# Shaping an antibody against a histidine kinase domain

The target is a Planctomycetota protein annotated as containing the dimerisation and phosphoacceptor domain of a signal transduction histidine kinase. The site lies on its helices, where charged side chains flank a more hydrophobic stretch.

Target sequence: MSVEDEPTPAADEQRAGDLRQLEHDIKSYLNVVSMGLFALEGVKDEPDKVADLCKTIEEDGVKPLKGIVAEIVALARNAQK

The binder is an antibody Fv, which starts as: VH: QVQLVQSGAELKKPGSSVKVSCKASGYDLDIYIMNWVKQAPGQGLEWIGRIFALFGNIHYNQDFKDKATLTVDKSTNTAYMELSSLRSEDTAVYYCARQRDMSLTDWGQGTLVTVSS VL: DIQMTQSPSTLSASVGDRVTITCKASENRRHFFSWYQQKPGKAPKLLIYGATTLATGVPSRFSGSGSGTDFTLTISSLQPDDFATYYCGQEKNPYRTFGQGTKVEVK

This is the structural model for those sequences.
């Protein structure tokens, strides 16, 4: 017996698509962070390069991940309303 | 102050190749991602690819993977894009652009490549 | 590949008008989205990144809004310097695509 609030097939497909996109974006920006941290070893003796690489890690990796976390939290809060 | 200065205009014959340079000043180009963008006459912007030179990490738009080759010369702080097997549809202005905050913050002035038979 | 569709393609406006340009992405881009301005014979210039953050030196009459698939660039009171072509762009690391452009021209 179906309940009135059971998701439709279209809603299930939308949710699956949204989750696949979230997973892709998370993995992509985690890779930027991981690659950046590995590269710090290569420039550890050059303080200006260390500073610039830290900016790249923050801007192209950490900052977008923070945005995704905020989106996940917002989605979870809306689902509980 | 960050500045990207590109090489001058090129007039080429079909079938030849061209190497466009982009000299960076005010920063070390190998620790920021460098992007390349095409703009055909009267057309919009088309992303070609990017290079993160510290890693030798290069990604291309599928449409350009057999057309463009991206390199960096760290000793001269200069990025290069080579276009091979030139055809008339390769006639365009080509830009280099440095990435910051997932966006293209600093652009070169552009290099016109004209391919005429 | 992610498609970015701008509307309108051309917009005629007068100084002082409120101008709105929209861009629709073919899939959810969250806030990984930027607006660029280009004048004839010049390189593009970043106006807005992260969908809503004004780039350094960009006048406060420019604003960006939206997230997900629908994004808007607004010029609250058009100035003579604002007649240009505007492009939206998205980044889905490592790939980028741009909208086809919106030309804002004198009415």
């Amino acid at each position: 017996m179906s309940v009135e609030d059971e998701p439709t097939p279209a809603a299930d497909e939308q949710r699956a698509g949204d989750l696949r996109q979230l997973e892709h974006d998370i993995k992509s920006y985690l890779n930027v962070v991981s690659m950046g941290l590995f590269a710090l070893e290569g420039v550890k003796d050059e303080p200006d390069k260390v500073a610039d690489l830290c900016k790249t890690i923050e801007e192209d990796g950490v900052k977008p991940l923070k945005g995704i976390v905020a989106e996940i939290v917002a989605l979870a809060r809306n689902a509980q309303k | 102050q960050v500045q990207l200065v590109q090489s001058g205009a090129e007039l080429k014959k079909p079938g030849s190749s061209v190497k466009v340079s982009c000299k960076a000043s005010g920063y070390d180009l190998d620790i920021y991602i460098m992007n390349w963008v095409k703009q055909a006459p009267g057309q919009g912007l088309e992303w070609i690819g990017r290079i993160f030179a510290l890693f030798g990490n290069i990604h291309y738009n599928q449409d350009f993977k057999d057309k463009a080759t991206l390199t960096v010369d760290k000793s001269t702080n200069t990025a290069y894009m080579e276009l091979s097997s030139l055809r008339s549809e390769d006639t365009a202005v080509y830009y280099c652009a440095r990435q910051r905050d997932m966006s293209l913050t600093d652009w070169g002035q552009g290099t016109l490549v004209t391919v005429s038979s | 590949d992610i498609q970015m569709t701008q509307s309108p393609s051309t917009l005629s406006a007068s100084v002082g008008d409120r101008v709105t340009i929209t861009c629709k992405a073919s899939e959810n881009r969250r806030h990984f989205f930027s607006w660029y301005q280009q004048k004839p014979g010049k390189a593009p210039k970043l106006l807005i990144y992260g969908a809503t953050t004004l780039a350094t030196g960009v006048p406060s009459r420019f604003s960006g809004s939206g997230s997900g698939t629908d994004f808007t660039l607004t010029i609250s009171s058009l100035q003579p310097d604002d007649f240009a072509t505007y492009y939206c762009g998205q980044e889905k690391n490592p790939y980028r695509t741009f909208g086809q452009g919106t030309k804002v021209e004198v009415k």

Numbering runs sequentially along each chain. Every structure here is a model, and every verdict on binding is a computed prediction, with nothing measured. Each variant is built on the best design so far and compared with it.

## The light-chain loops and CDR-H2

Light-chain Arg30Thr, in CDR-L1, gives a poorer predicted binder. The arginine lies against target Leu22 and forms salt bridges with Asp25 and Glu71. Short, neutral threonine probably cannot replace these links, and the variant cannot be placed reliably on the target.

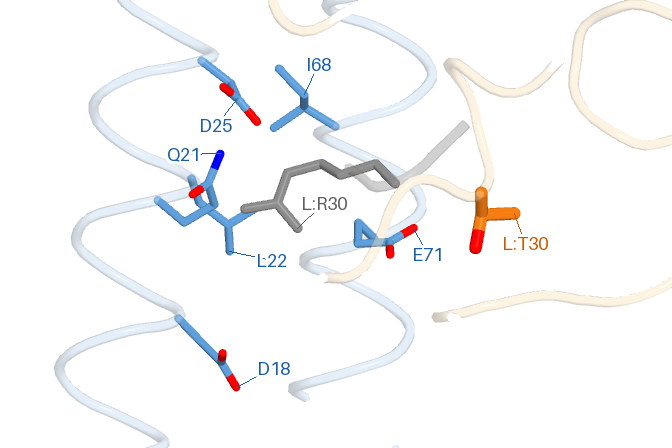
Light-chain Arg30Thr near target Leu22, Asp25 and Glu71, with the old side chain gray, the new one orange and target residues blue. Only one of the repeated predictions is pictured each time, with dashes for its possible hydrogen bonds; the discussion ignores those that don't recur across predictions.

With light-chain Pro94Leu, in CDR-L3, predicted affinity is about unchanged. Leucine reaches target Ser28, where proline has no consistent contact. Meanwhile light-chain Asn93 gains a hydrogen bond to target His24 but loses its backbone bond to Ser28 and its contact with Tyr29, so gains and losses may cancel. The swap is not kept.

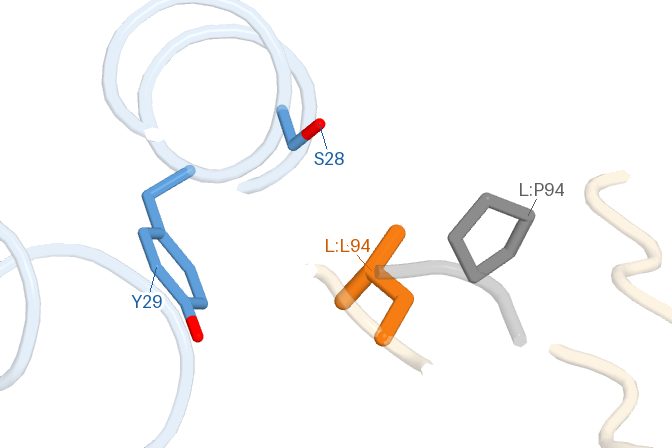
Light-chain Pro94Leu with target Ser28 and Tyr29.

Combining heavy-chain Ile33Val and Phe55Ala with light-chain Lys92Arg makes a better predicted binder, and all three are carried forward. Position 33 still only grazes target Asp60, and position 92 still rests against His24. Alanine keeps the phenylalanine's contact with target Met35 but gives up Gly36 and Ala39. These contacts do not explain the gain, and no single swap can be credited.

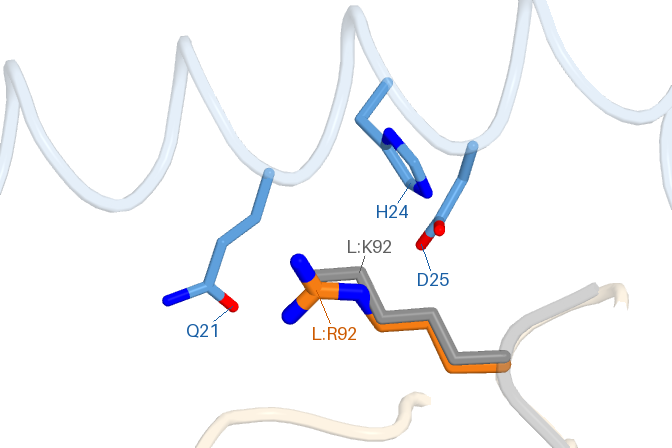
Light-chain Lys92Arg with target Gln21, His24 and Asp25.

## The heavy-chain loops and their light-chain partners

When heavy-chain Asp28Asn, Asn57Gln and Arg100His are made together, predicted affinity decreases sharply. The original residues touch target Lys49, Met35 and Glu59, respectively, while the variant has no dependable binding position. Losing the salt bridge from Arg100 to Glu59 is one plausible cause, since histidine is shorter and mostly uncharged.

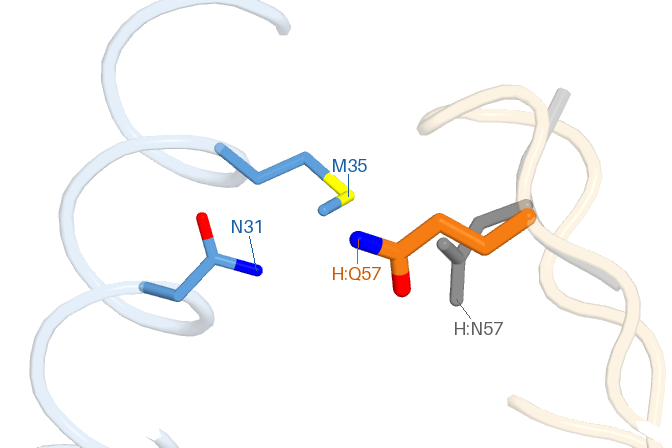
Heavy-chain Asn57Gln near target Asn31 and Met35, with the variant laid onto the earlier design's pose.

Heavy-chain Leu54Tyr, in CDR-H2, produces a much poorer predicted binder. Leucine nestles against target Ala39, Val43 and Leu53, a wholly nonpolar patch. The tyrosine model is too uncertain to read, but a larger ring with a polar hydroxyl probably suits this patch less well.

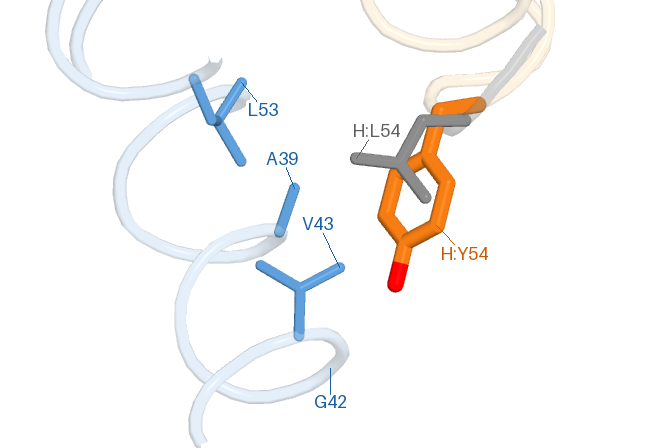
Heavy-chain Leu54Tyr with target Ala39, Val43 and Leu53.

Pairing heavy-chain Tyr32Asp with light-chain Arg30Leu also decreases predicted affinity greatly, leaving no trustworthy model of the complex. Tyr32 leans on target Asp52 and hydrogen-bonds to it, whereas an aspartate could repel it. Leucine cannot make Arg30's salt bridges to target Asp25 and Glu71. Either swap could be responsible.

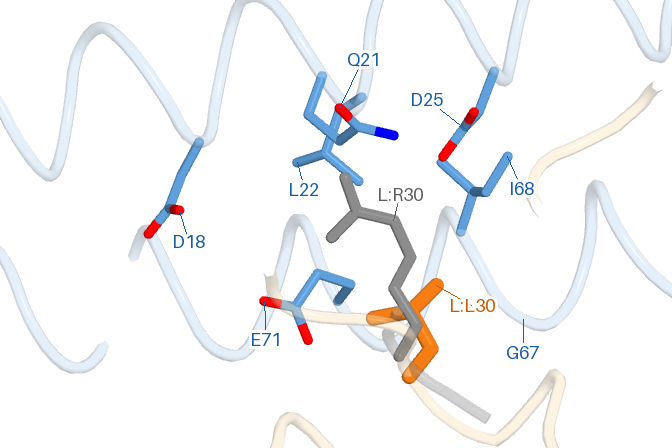
Light-chain Arg30Leu with target Leu22, Asp25 and Glu71.

For heavy-chain Ile31Leu with light-chain Pro94Leu, predicted affinity increases, and this becomes the best design so far. Leu31, in CDR-H1, preserves isoleucine's contacts with target Lys49 and Asp52 and its backbone hydrogen bond to Thr56. Leu94 lies against target Ser28 and Tyr29, where proline had no steady partner.

The antibody also shifts, bringing heavy-chain Phe52 onto target Thr56 and light-chain Arg30 onto Gly67, while heavy-chain Leu54 leaves Val43 and Asn57 leaves Met35. Pro94Leu alone made little difference in an earlier background, so the benefit may depend on the combination.

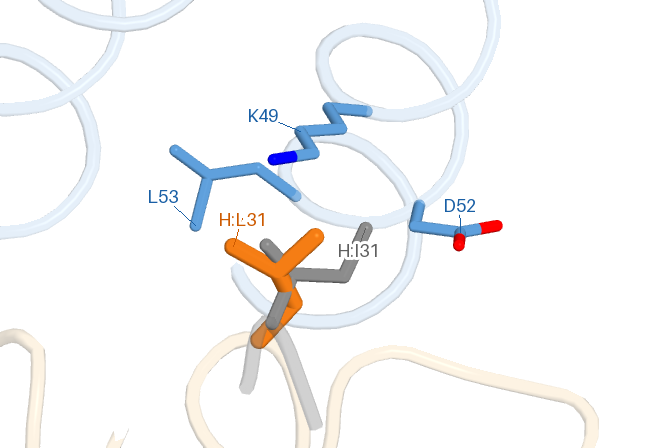
Heavy-chain Ile31Leu with target Lys49, Asp52 and Leu53.

The variant carrying heavy-chain Arg100Asn and light-chain Glu91Ile is a far poorer predicted binder. Arg100, though now near the like-charged target Lys55, forms a salt bridge with Glu59, and Glu91 hydrogen-bonds to target Tyr29. Asparagine lacks the charge and isoleucine the polar group, which may be why no convincing complex emerges.

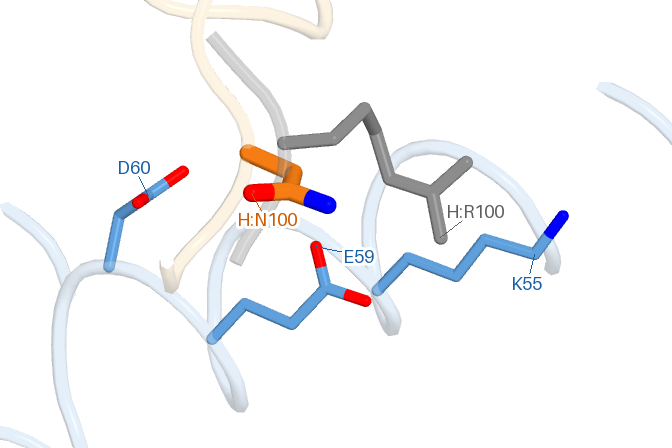
Heavy-chain Arg100Asn near target Lys55, Glu59 and Asp60, with the variant laid onto the earlier design's pose.

## Around CDR-L3 and CDR-H1

Light-chain Arg30His and Asn93Gln together leave predicted affinity about level, and neither is kept. Arg30 now just rests on target Gly67, and histidine only brushes Glu71, so the arginine may matter less in this pose. Gln93 retains asparagine's contact with target Asp25, adding a hydrogen bond to it and a backbone bond to Tyr29, without a net benefit.

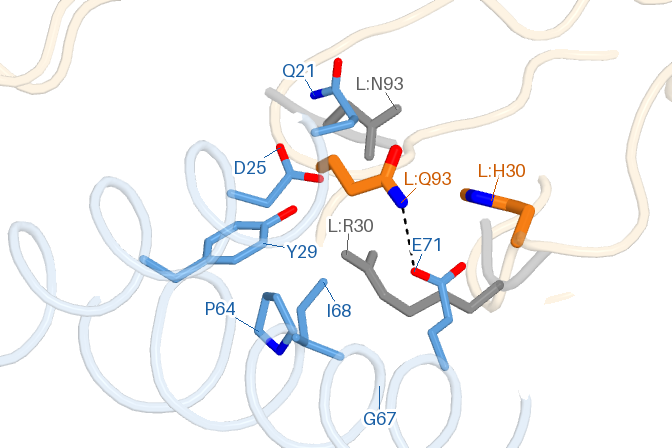
Light-chain Asn93Gln and Arg30His with target Asp25, Tyr29, Gly67 and Glu71.

Heavy-chain Leu31Tyr decreases predicted affinity steeply. Leucine sits against target Lys49 and Asp52 with its backbone bonded to Thr56, while the tyrosine variant finds no reliable placement. Both isoleucine and leucine are accepted here, suggesting that an aromatic ring is too bulky.

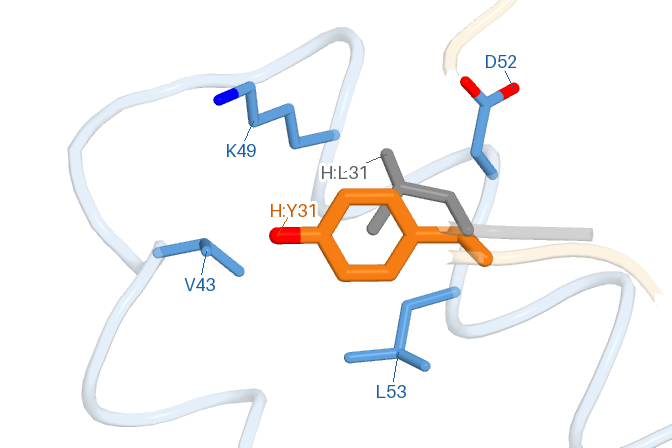
Heavy-chain Leu31Tyr with target Lys49, Asp52 and Leu53.

Heavy-chain Asp101Ala plus light-chain Leu94Val yields a much poorer predicted binder, whose position on the target is uncertain. Asp101, in CDR-H3, touches target Glu59, bonds to it through the backbone and forms a salt bridge with Lys63. Alanine cannot make that bridge, and valine has less reach than leucine toward target Ser28 and Tyr29. Their effects cannot be separated.

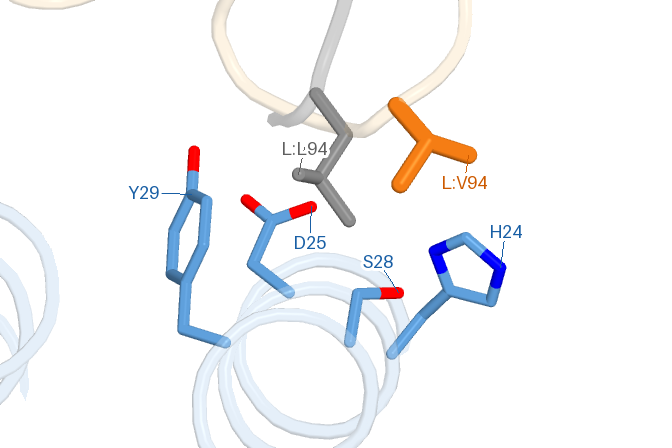
Light-chain Leu94Val with target Ser28 and Tyr29.

With heavy-chain Leu31Arg, predicted affinity again decreases sharply, and the model gives no credible replacement for leucine's contacts. Arginine might in principle pair with target Asp52, but it would also bring positive charge near Lys49. Together with the tyrosine result, this points to a preference for a compact aliphatic side chain.

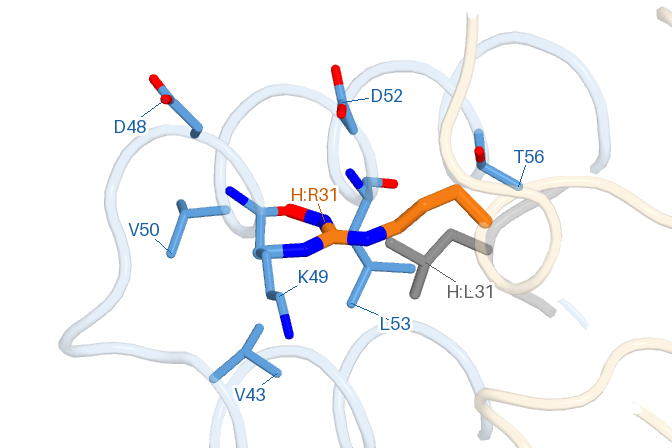
Heavy-chain Leu31Arg with target Lys49, Asp52 and Thr56.

Light-chain Asn93Ser gives a better predicted binder and is carried forward. Where asparagine merely touches target Asp25, serine also hydrogen-bonds to it and makes a backbone bond to Tyr29. Neighbouring light-chain Leu94 gains contact with target Val32. Glutamine made the same bonds alongside Arg30His without a gain, so serine's small size may help by letting the loop settle closer.

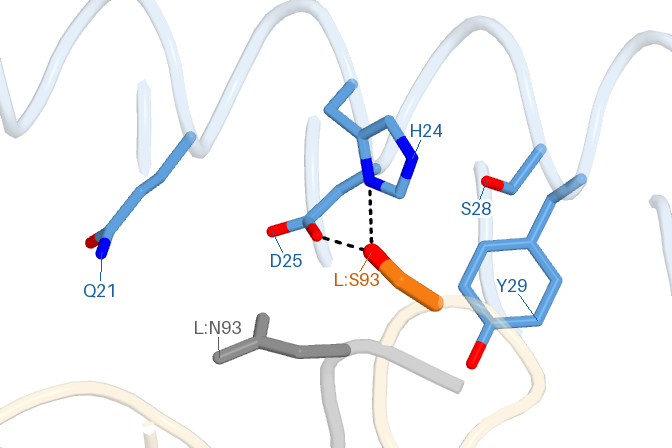
Light-chain Asn93Ser with target Asp25, Ser28 and Tyr29.

## The hydrophobic stretch and its acidic borders

Heavy-chain Phe52Tyr with light-chain Leu94Val is a far poorer predicted binder. Tyrosine keeps phenylalanine's contacts with target Val32, Leu53 and Thr56. Valine, however, only skims Ser28, losing leucine's hold on Tyr29 and Val32, and light-chain Arg29 loses a salt bridge to target Glu71. The visible losses point toward the light chain, though burying tyrosine's hydroxyl could also be costly.

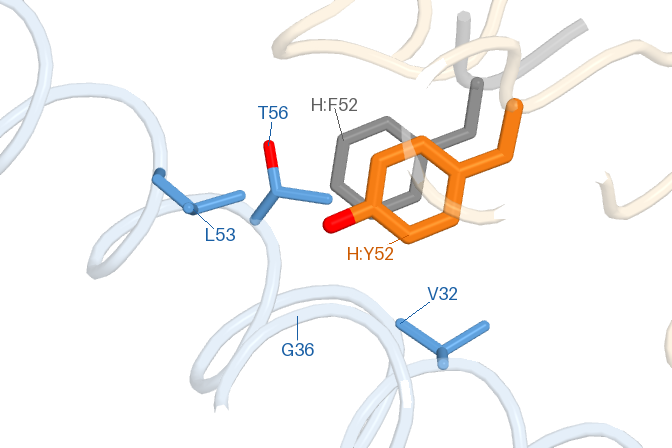
Heavy-chain Phe52Tyr with target Val32, Leu53 and Thr56.

Predicted affinity decreases when heavy-chain Leu54Tyr joins light-chain Arg30Asn and Arg92His. Tyrosine is accommodated this time, keeping target Ala39 and trading Leu53 for Val43. Asn30 hydrogen-bonds with target Gly67 and Glu71, where arginine made only a faint contact with Glu71. Arg92, however, has by now formed salt bridges with target Asp25 and Glu71, and histidine offers only a hydrogen bond to Glu71 and contact with Ile68. The new contacts apparently fail to make up for those lost.

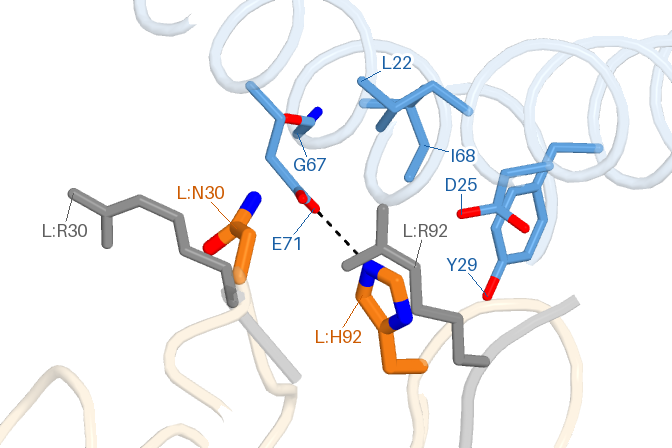
Light-chain Arg92His and Arg30Asn with target Asp25, Gly67, Ile68 and Glu71.

Heavy-chain Tyr32Phe and Gln99Pro make a much poorer predicted binder. Phenylalanine loses tyrosine's contact and hydrogen bond with target Asp52 and just grazes Thr56. Proline loses glutamine's hydrogen bond to target Asp60. The antibody shifts, and light-chain Arg92 lets go of target Asp25. Both swaps remove a hydrogen-bond donor facing an aspartate, a likely source of the decline.

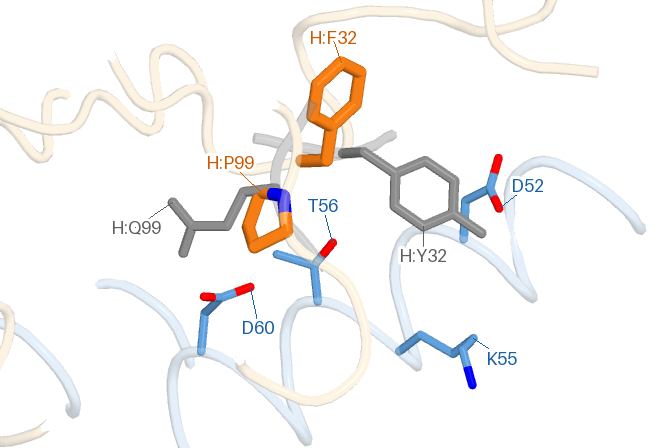
Heavy-chain Tyr32Phe and Gln99Pro with target Asp52, Thr56 and Asp60.

Light-chain Arg92Asp with Leu94Ser brings a large decrease in predicted affinity. Aspartate loses the salt bridges to target Asp25 and Glu71 and puts negative charge by this acidic patch, while light-chain Arg29 also parts from Glu71. Serine hydrogen-bonds to target Gln21 and His24 but abandons leucine's contacts with Ser28, Tyr29 and Val32. Charge mismatch and lost packing may both contribute.

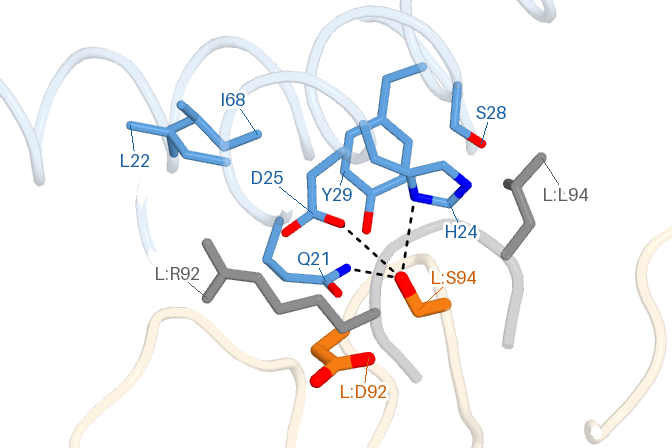
Light-chain Arg92Asp and Leu94Ser with target Gln21, His24, Asp25 and Tyr29.

## The interface as a whole

The best design overall carries heavy-chain Ile31Leu, Ile33Val and Phe55Ala with light-chain Lys92Arg, Asn93Ser and Pro94Leu. It is a far better predicted binder than the starting antibody, and its interface is modelled with confidence.

Its sequence is: VH: QVQLVQSGAELKKPGSSVKVSCKASGYDLDLYVMNWVKQAPGQGLEWIGRIFALAGNIHYNQDFKDKATLTVDKSTNTAYMELSSLRSEDTAVYYCARQRDMSLTDWGQGTLVTVSS VL: DIQMTQSPSTLSASVGDRVTITCKASENRRHFFSWYQQKPGKAPKLLIYGATTLATGVPSRFSGSGSGTDFTLTISSLQPDDFATYYCGQERSLYRTFGQGTKVEVK

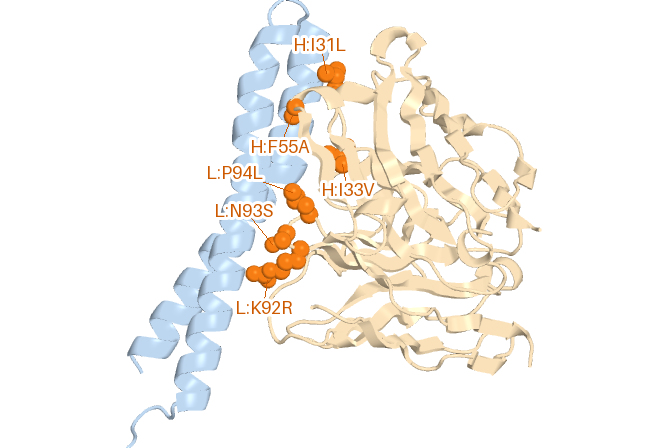
The final complex, with the target pale blue, the binder pale orange and side chains that differ from the start as orange spheres.

On the light chain, the predictions favor positive charge facing target Asp25 and Glu71, supplied by Arg29 and Arg92. They also favor a small hydrogen-bonding serine at 93 and leucine at 94, reaching target Tyr29 and Val32.

On the heavy chain, they favor a compact aliphatic residue at 31 and nonpolar Phe52 and Leu54 around target Leu53, while alanine suffices at 55. The modelled polar links run from heavy-chain Tyr32, Gln99, Arg100 and Asp101 to target Asp52, Asp60, Glu59 and Lys63, and from light-chain Glu91 to target Tyr29. These appear worth preserving, although they were changed only in combinations.

The predictions argue most directly against tyrosine or arginine at heavy-chain 31 and tyrosine at heavy-chain 54. Combined swaps also caution against shortening light-chain Leu94, placing acids opposite the target's acids, and giving up salt bridges in exchange for neutral contacts.